Antibody variants against damage-inducible protein DinB

The target was damage-inducible protein DinB from Flavobacteriaceae: METTDFFKDAFEYTYHFNQKLIQLFENEKEAIPEKSIQLLNHLINAQQIWNERILGEKPSIAVWEIRSLQTLKHSNQHNYNQSLSILKTIDLSRKIEYKNSTGSSFSNSVQEILFHIINHATYHRAQIATDLKTNGINPINTDYIFYKRK

The starting antibody Fv, numbered sequentially along each chain, was: VH: EVQLVESGGGLVQPGGSLRLSCAASGFTLSHDAMNWVRQAPGKGLEWVGEISNDFDGGTTHYAESVKGRFTISRDDSKNSLYLQMNSLKTEDTAVYYCARQISEKYGDGKYGFVMDPWGQGTTVTVSS VL: DIVMTQTPLSLSVTPGQPASISCKSSQSLLEKDGANDLNWVLQKPGQSPQRLIYENTVLASGVPDRFSGSGSGTDFTLKISRVEAEDVGVYYCMQIYSGITFGQGTKLEIK

The two are predicted to dock like this:
């Protein structure tokens, strides 16, 4: 499997479960705990910021900003399309120089950043699952291998 | 209400060590970049160092005057920021402030960084 | 690394009169989107510092509109159109373009 095909599959997985979590939050409404709301916004905002950093753009959102579920649904789709566009148009070995939230400069390859997006989203979806269970809401199983069995 | 409260200041001899604390309330401390800023008696503000938010990995940076002697850390379970000061010098005598760095919206898709809030400060005196 | 130089270091103003404070940076604070990473901070007597202006021109919440920021690149100005007694304190410019550094401060007093 080519590296590009792997990333495409991983972004499809990421998009899919982000949308399922948004749907769960829409259905459960006020029952969703505050921490889970913060984490879902965070992981979607984070992908947006990382895509913008790859493209040389200034972040257009604060990473912990709370946005409506409707906005998150649209942002998740935009993020997916933008990550796929990056994958098709930018060399994965290219070094991206960017400034963090305190103005410090860093350099990472496009490949490192794209993997970080996938890994970071999976990490926070696991935190959401724990928080939901602790608060009496049945969490969604987001395991990658079960997604592939469908 | 968002608040920052510094503590741990005091009198210490040159060459000594001291740990300052900054307790945060009303927000999750690790979600924002945090700064230490000091003010020597009768002098202006001097940036001491920063720790980035959790999204940016909690990386630290320091002013040249304190590199290698001061360490910034945080404890998420206590919602607290720390400044460990080692090998203290008389020129480290100051009021020490912690300050949260936030991204403030001012236009459509436009954000700027500000320090808000600042704590009340804690006094460190380095004297023999 | 970026040095911020304020002038004057002290200002004594008759109430109702304007005041102007200059801040110069050792390198440009201008971002690609046209924004300048320059803040103004006020420290009133006996108090902690407080935000005043960010992004050079944007008033923080609760700051009266007699305050304004202008300039770009390396040269910045804070103006108070009509100084009032509550404006006494020390004004600092602060850059956040690369790290954080403060100017020396300008003490504003009422005559």
């Amino acid at each position: 499997m080519e590296t590009t095909d792997f990333f495409k599959d991983a972004f499809e997985y990421t998009y899919h479960f982000n949308q399922k979590l948004i749907q769960l939050f829409e259905n459960e409404k006020e029952a969703i705990p505050e921490k889970s709301i913060q984490l879902l916004n965070h992981l979607i905002n984070a992908q947006q910021i990382w895509n913008e950093r790859i493209l040389g753009e200034k972040p257009s959102i604060a990473v912990w900003e709370i946005r409506s579920l409707q906005t998150l649904k649209h942002s998740n789709q935009h993020n997916y399309n933008q990550s796929l566009s990056i994958l098709k148009t930018i060399d994965l070995s290219r070094k991206i120089e960017y400034k963090n939230s305190t103005g410090s400069s860093f350099s990472n390859s496009v490949q490192e950043i794209l993997f970080h997006i996938i890994n970071h989203a999976t990490y926070h979806r696991a935190q959401i699952a724990t928080d939901l269970k602790t608060n009496g809401i049945n969490p969604i199983n987001t395991d990658y291998i079960f997604y592939k069995r469908k | 209400e968002v608040q920052l409260v510094e503590s741990g200041g005091g009198l210490v001899q040159p060459g000594g060590s001291l740990r300052l604390s900054c307790a945060a309330s009303g927000f999750t401390l690790s979600h924002d970049a945090m700064n230490w800023v000091r003010q020597a008696p009768g002098k202006g503000l001097e940036w001491v160092g920063e720790i980035s938010n959790d999204f940016d990995g909690g990386t630290t940076h320091y002013a040249e005057s304190v590199k290698g002697r001061f360490t910034i850390s945080r404890d998420d379970s206590k919602n607290s920021l720390y400044l460990q000061m080692n090998s203290l010098k008389t020129e480290d005598t100051a009021v020490y402030y912690c300050a949260r760095q936030i991204s403030e919206k001012y236009g459509d898709g436009k954000y700027g960084f500000v320090m808000d809030p600042w704590g009340q400060g804690t006094t460190v005196t380095v004297s023999s | 690394d970026i040095v911020m130089t304020q002038t004057p270091l002290s200002l004594s103003v008759t109430p109702g009169q304007p005041a102007s404070i200059s801040c110069k940076s050792s390198q440009s604070l201008l971002e690609k989107d046209g924004a300048n990473d320059l803040n103004w901070v006020l420290q009133k007597p006996g108090q902690s510092p407080q935000r005043l202006i960010y992004e050079n021109t944007v008033l923080a919440s609760g700051v009266p509109d007699r305050f304004s920021g202008s300039g770009s690149g390396t040269d910045f100005t804070l103006k108070i159109s009509r100084v009032e007694a509550e404006d006494v304190g020390v004004y600092y410019c602060m850059q956040i373009y690369s790290g954080i550094t403060f100017g020396q401060g300008t003490k504003l007093e009422i005559k």

All structures and binding effects described here are computed predictions, which only experiments could confirm.

The first mutant carried heavy-chain F55->I in CDR-H2, where the phenylalanine nestled against target H42, A46, I49, W50 and V63. It was computed to be unfavorable, and the starting design remained the incumbent. The model could not place this mutant reliably, but a smaller, branched side chain would probably cover this largely hydrophobic patch less fully.

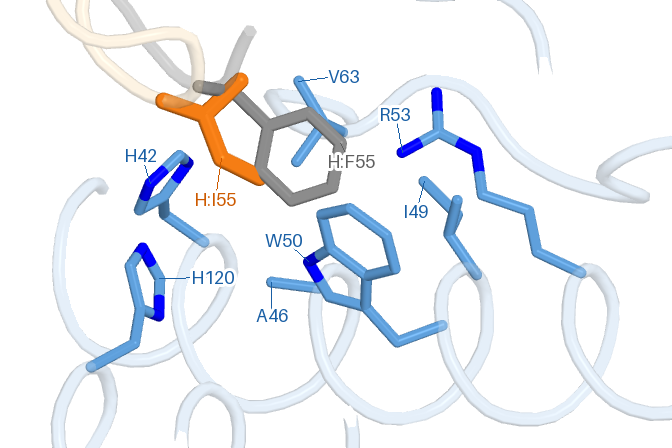
Heavy-chain F55->I near target H42, A46, I49, W50 and V63, with the old side chain gray, the new one orange and target residues blue. Each close-up shows one of several predicted models, with close polar atoms joined by dashes; only those that persist from model to model count as bonds in the text.

Heavy-chain F113->Y + light-chain S98->N changed a CDR-H3 ring that rested on target S101 and a CDR-L3 serine that grazed target G103. By the model, this mutant was more likely to bind, and it became the incumbent. Both new residues touched what their predecessors had, so the contacts did not explain the gain, and neither substitution could be credited alone.

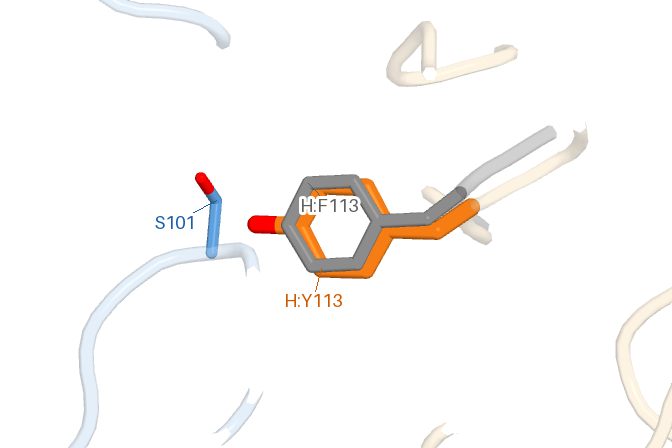
Heavy-chain F113->Y beside target S101.

In CDR-H2, heavy-chain D56->T replaced an aspartate that formed a salt bridge with target R53 and lay against target N100. The substitution was computed to be strongly unfavorable and was dropped. No trustworthy pose emerged, but threonine is uncharged, and losing the partner for the arginine was a likely cause.

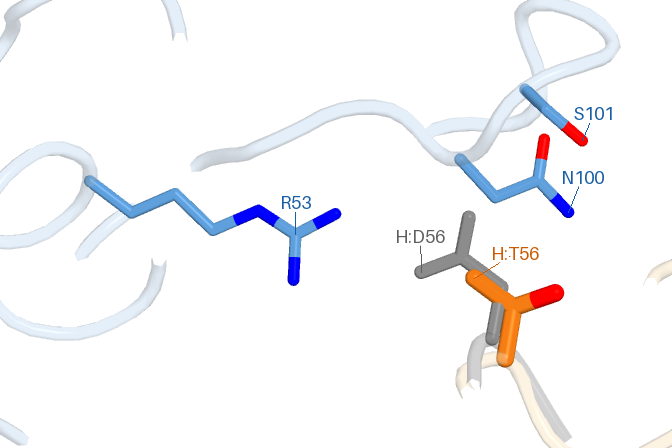
Heavy-chain D56->T with target R53, N100 and S101.

Heavy-chain F55->W put a larger ring where phenylalanine met target H42, A46, I49, W50 and V63. The model rated this mutant less likely to bind than the incumbent, which stood. Its binding geometry was uncertain. Since isoleucine had also lost ground, the patch seemed to select for the size and shape of a phenyl ring as well as for hydrophobicity.

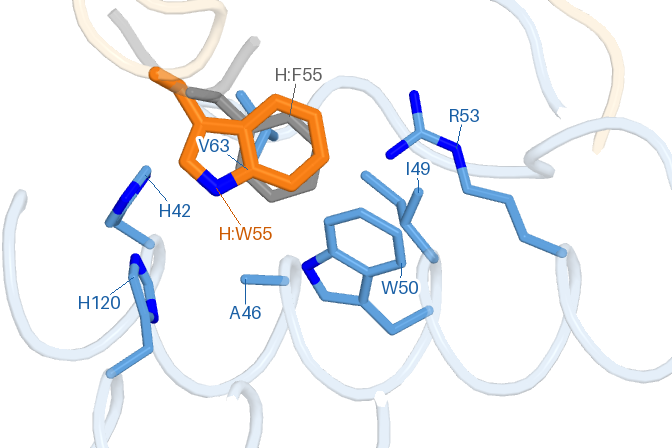
Heavy-chain F55->W among target H42, A46, I49, W50 and V63.

With heavy-chain G109->N, a side chain was added to a CDR-H3 glycine that only brushed target S60. The computed effect was about neutral, and the glycine stayed. Asparagine made the same glancing contact, suggesting that its amide found no useful partner at this edge of the interface.

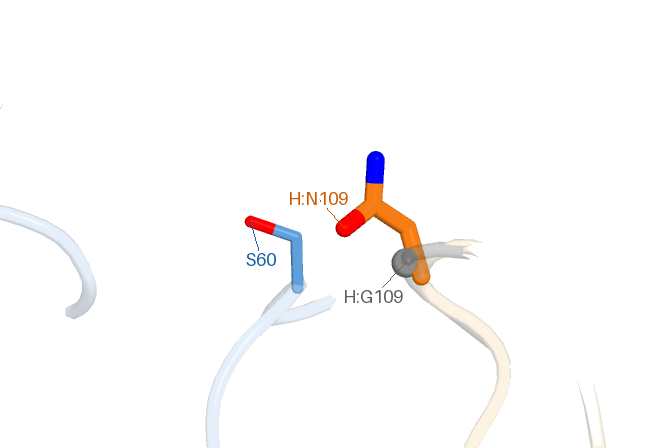
Heavy-chain G109->N near target S60.

Heavy-chain S103->L altered another CDR-H3 residue, a serine that scarcely reached target A62. This substitution was computed to be favorable and was carried forward. Leucine packed against target P59 and A62, and the backbone of heavy-chain Y111 gained a hydrogen bond to target K58. The longer, nonpolar side chain probably buried loop surface that serine had left exposed.

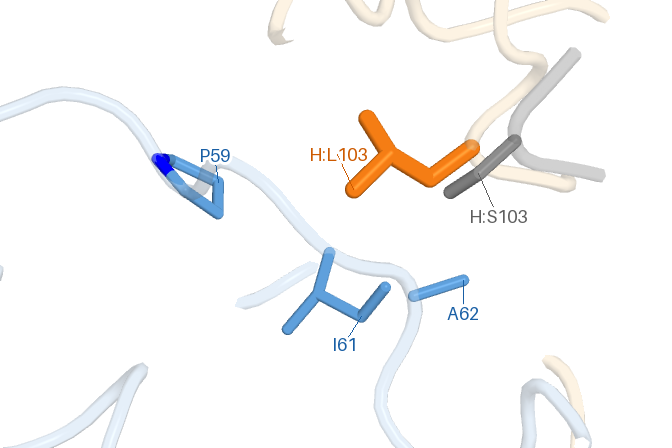
Heavy-chain S103->L with target P59, I61 and A62.

Next came heavy-chain D56->L. In the incumbent, the aspartate paired with target R53, leaned on target N100 and hydrogen-bonded to the side chain and backbone of target S101. The mutant was far less likely to bind, by the model, and was set aside. Its placement was unresolved, but leucine, though shaped much like aspartate, offers neither charge nor side-chain hydrogen bonds, which presumably mattered at such a polar site.

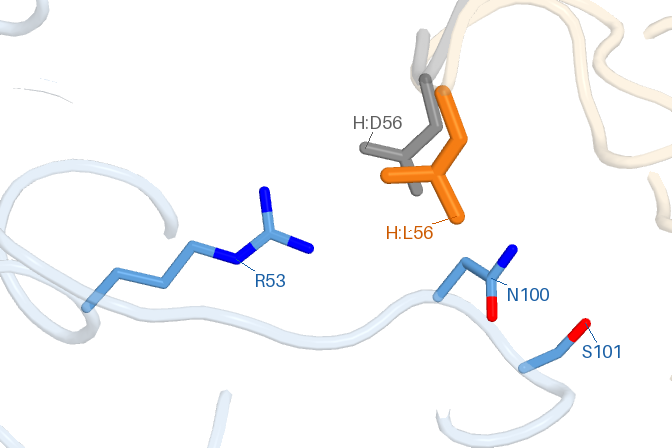
Heavy-chain D56->L beside target R53, N100 and S101.

Heavy-chain E50->L + S52->K changed two CDR-H2 residues. The glutamate hydrogen-bonded to target T102 and S104 and rested against the former, while the serine skimmed target N100, S101 and T102. Together they were computed to be strongly unfavorable, leaving the incumbent in place. No dependable structure was obtained. Lost hydrogen bonds, a long lysine crowding the target loop, or both could have been responsible.

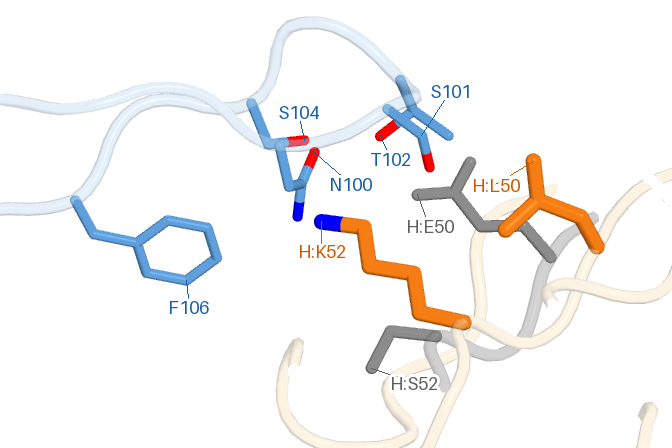
Heavy-chain E50->L + S52->K with target N100, S101, T102, S104 and F106.

Heavy-chain Y113->I removed the ring lying against target S101. Binding became less likely, by the model, so tyrosine was retained. Isoleucine hardly reached that serine, and other contacts disappeared: heavy-chain L103 left target P59, the heavy-chain Y111 backbone lost its bond to target K58, and light-chain E31 lost a salt bridge with target K99. An aromatic ring here may have helped hold the surrounding loops in position.

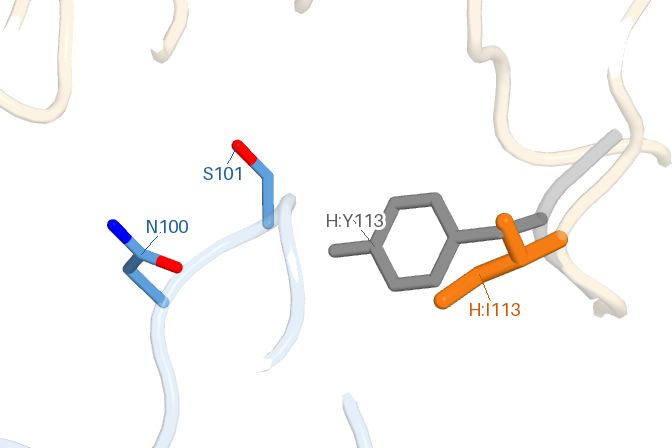
Heavy-chain Y113->I near target N100 and S101.

In CDR-L1, light-chain A35->T replaced an alanine in marginal contact with target K58. It was computed to be favorable, and this mutant took over as the incumbent. Threonine touched the lysine just as lightly, while the backbone hydrogen bond from heavy-chain Y111 to that lysine was lost. The contacts offered no explanation for the improvement.

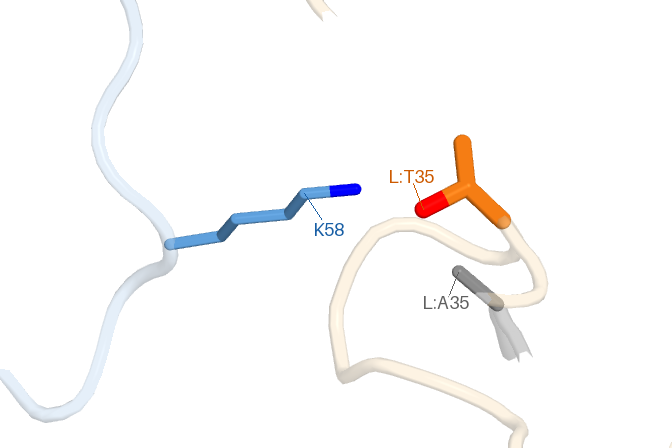
Light-chain A35->T beside target K58.

Heavy-chain L103->Y exchanged the leucine that sat on target P59 and A62. The model judged the mutant more likely to bind, making it the new incumbent. Tyrosine spread across target K58, P59, I61 and A62 and hydrogen-bonded to the backbone of that proline. Target K58 regained its bond to the heavy-chain Y111 backbone but lost a salt bridge with light-chain D37. Broader packing and the added hydrogen bonds apparently outweighed that loss.

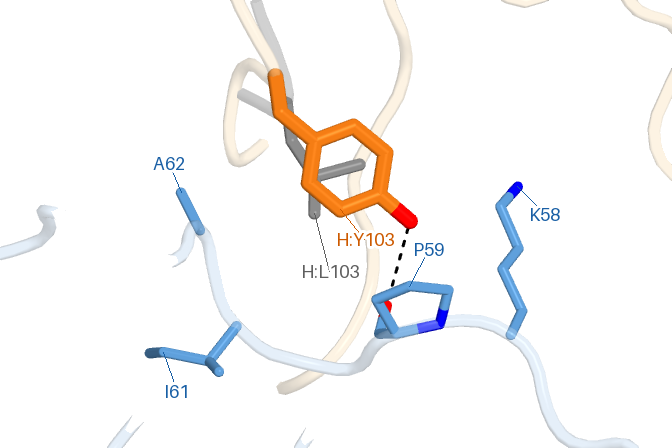
Heavy-chain L103->Y with target K58, P59, I61 and A62.

Heavy-chain Y103->I then put a branched aliphatic side chain in place of the ring spanning target K58, P59, I61 and A62. The change was computed to be strongly unfavorable, and tyrosine stayed. Isoleucine packed only against target P59, without the hydrogen bond. Heavy-chain Y111 traded its hydrogen bond with target E65 for one to the target S60 backbone, and heavy-chain Y113 came away from target S101, although light-chain D37 again paired with target K58. Isoleucine probably lacked the reach to seat CDR-H3 along this loop.

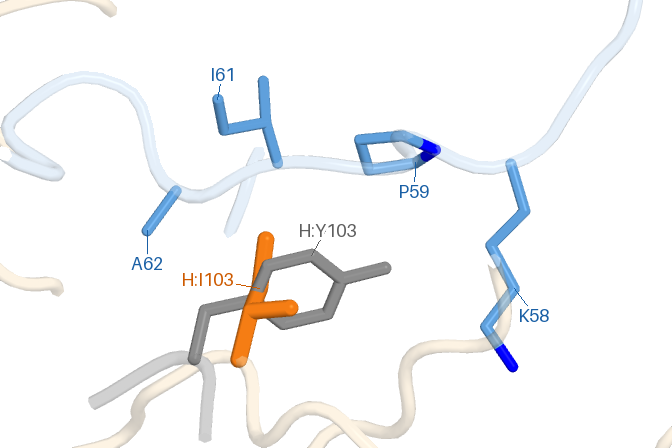
Heavy-chain Y103->I with target K58, P59, I61 and A62.

Heavy-chain D56->H returned to the aspartate that paired with target R53 and contacted target N100. This mutant was less likely to bind, by the model, and was not kept. Histidine still lay against the asparagine and made a hydrogen bond to the arginine, while light-chain D37 gained a salt bridge with target K99. The hydrogen bond seemed a partial replacement for the charge pair, consistent with a smaller penalty than threonine or leucine had incurred.

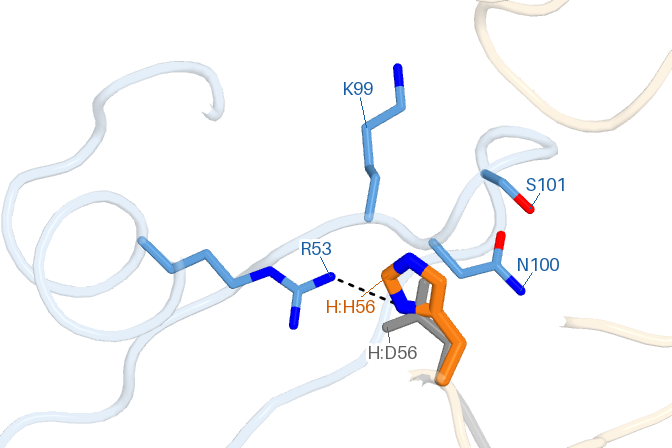
Heavy-chain D56->H among target R53, K99, N100 and S101.

Heavy-chain H31->F + S52->E altered a CDR-H1 histidine resting on target W64 and the CDR-H2 serine that just reached target N100. The pair was computed to be unfavorable, and the incumbent held. Phenylalanine contacted target Q38 as well as W64, and glutamate hydrogen-bonded to target N100, so the contacts alone did not account for the result. Partly burying a new charge may have been costly, but neither substitution was tested alone.

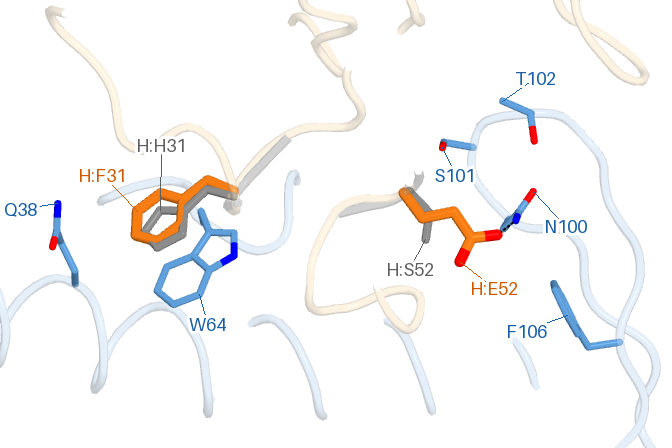
Heavy-chain H31->F + S52->E near target Q38, W64 and N100.

Heavy-chain I51->Q changed a CDR-H2 residue with no consistent target contact. By the model, binding was about as likely as before, and isoleucine was retained. Glutamine did not engage the target either, which probably explained the indifference.

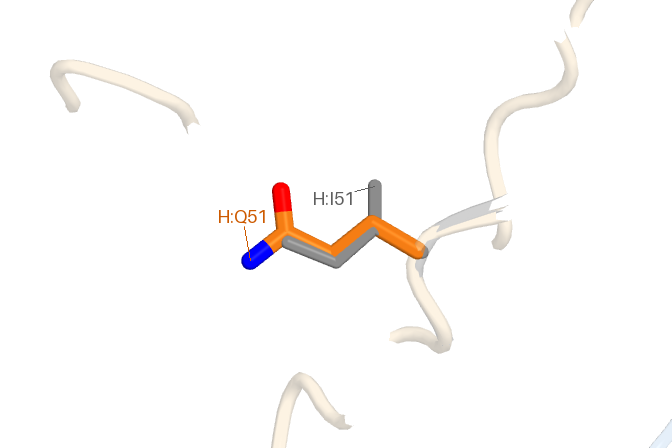
Heavy-chain I51->Q, with no target residue close enough to be drawn.

The best design of the series differed from the start by heavy-chain S103->Y + F113->Y and light-chain A35->T + S98->N. It was far more likely to bind than the start, by the model, and its interface was predicted with confidence.

Its sequence was: VH: EVQLVESGGGLVQPGGSLRLSCAASGFTLSHDAMNWVRQAPGKGLEWVGEISNDFDGGTTHYAESVKGRFTISRDDSKNSLYLQMNSLKTEDTAVYYCARQIYEKYGDGKYGYVMDPWGQGTTVTVSS VL: DIVMTQTPLSLSVTPGQPASISCKSSQSLLEKDGTNDLNWVLQKPGQSPQRLIYENTVLASGVPDRFSGSGSGTDFTLKISRVEAEDVGVYYCMQIYNGITFGQGTKLEIK

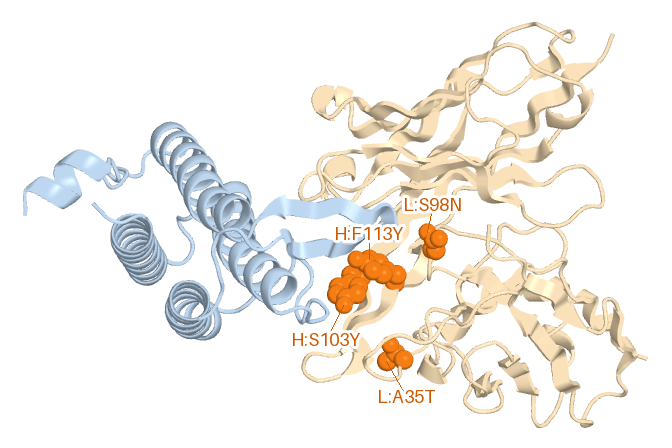
The whole final complex, with the target pale blue, the antibody pale orange and side chains that differ from the start as orange spheres.

Against this target, the predictions favored heavy-chain phenylalanine at 55 for the hydrophobic patch around target I49 and W50, aspartate at 56 to pair with target R53, and tyrosine at 103 to cover the target loop from K58 to A62 and bond to its backbone. They also preferred an aromatic ring at heavy-chain 113, against target S101. Threonine was favored at light-chain 35 for no evident reason, while light-chain N98 was supported only jointly with heavy-chain Y113.

Around these positions in the modelled complex, heavy-chain H31 and D54 held target W64, heavy-chain E50 and Y111 bonded to target T102 and E65 respectively, and light-chain D33 and E55 paired with target K58, though none was varied alone. The predictions argued against isoleucine or tryptophan at heavy-chain 55, losing the negative charge at heavy-chain 56, isoleucine at heavy-chain 103 or 113, and both double substitutions that placed a long, charged side chain at heavy-chain 52.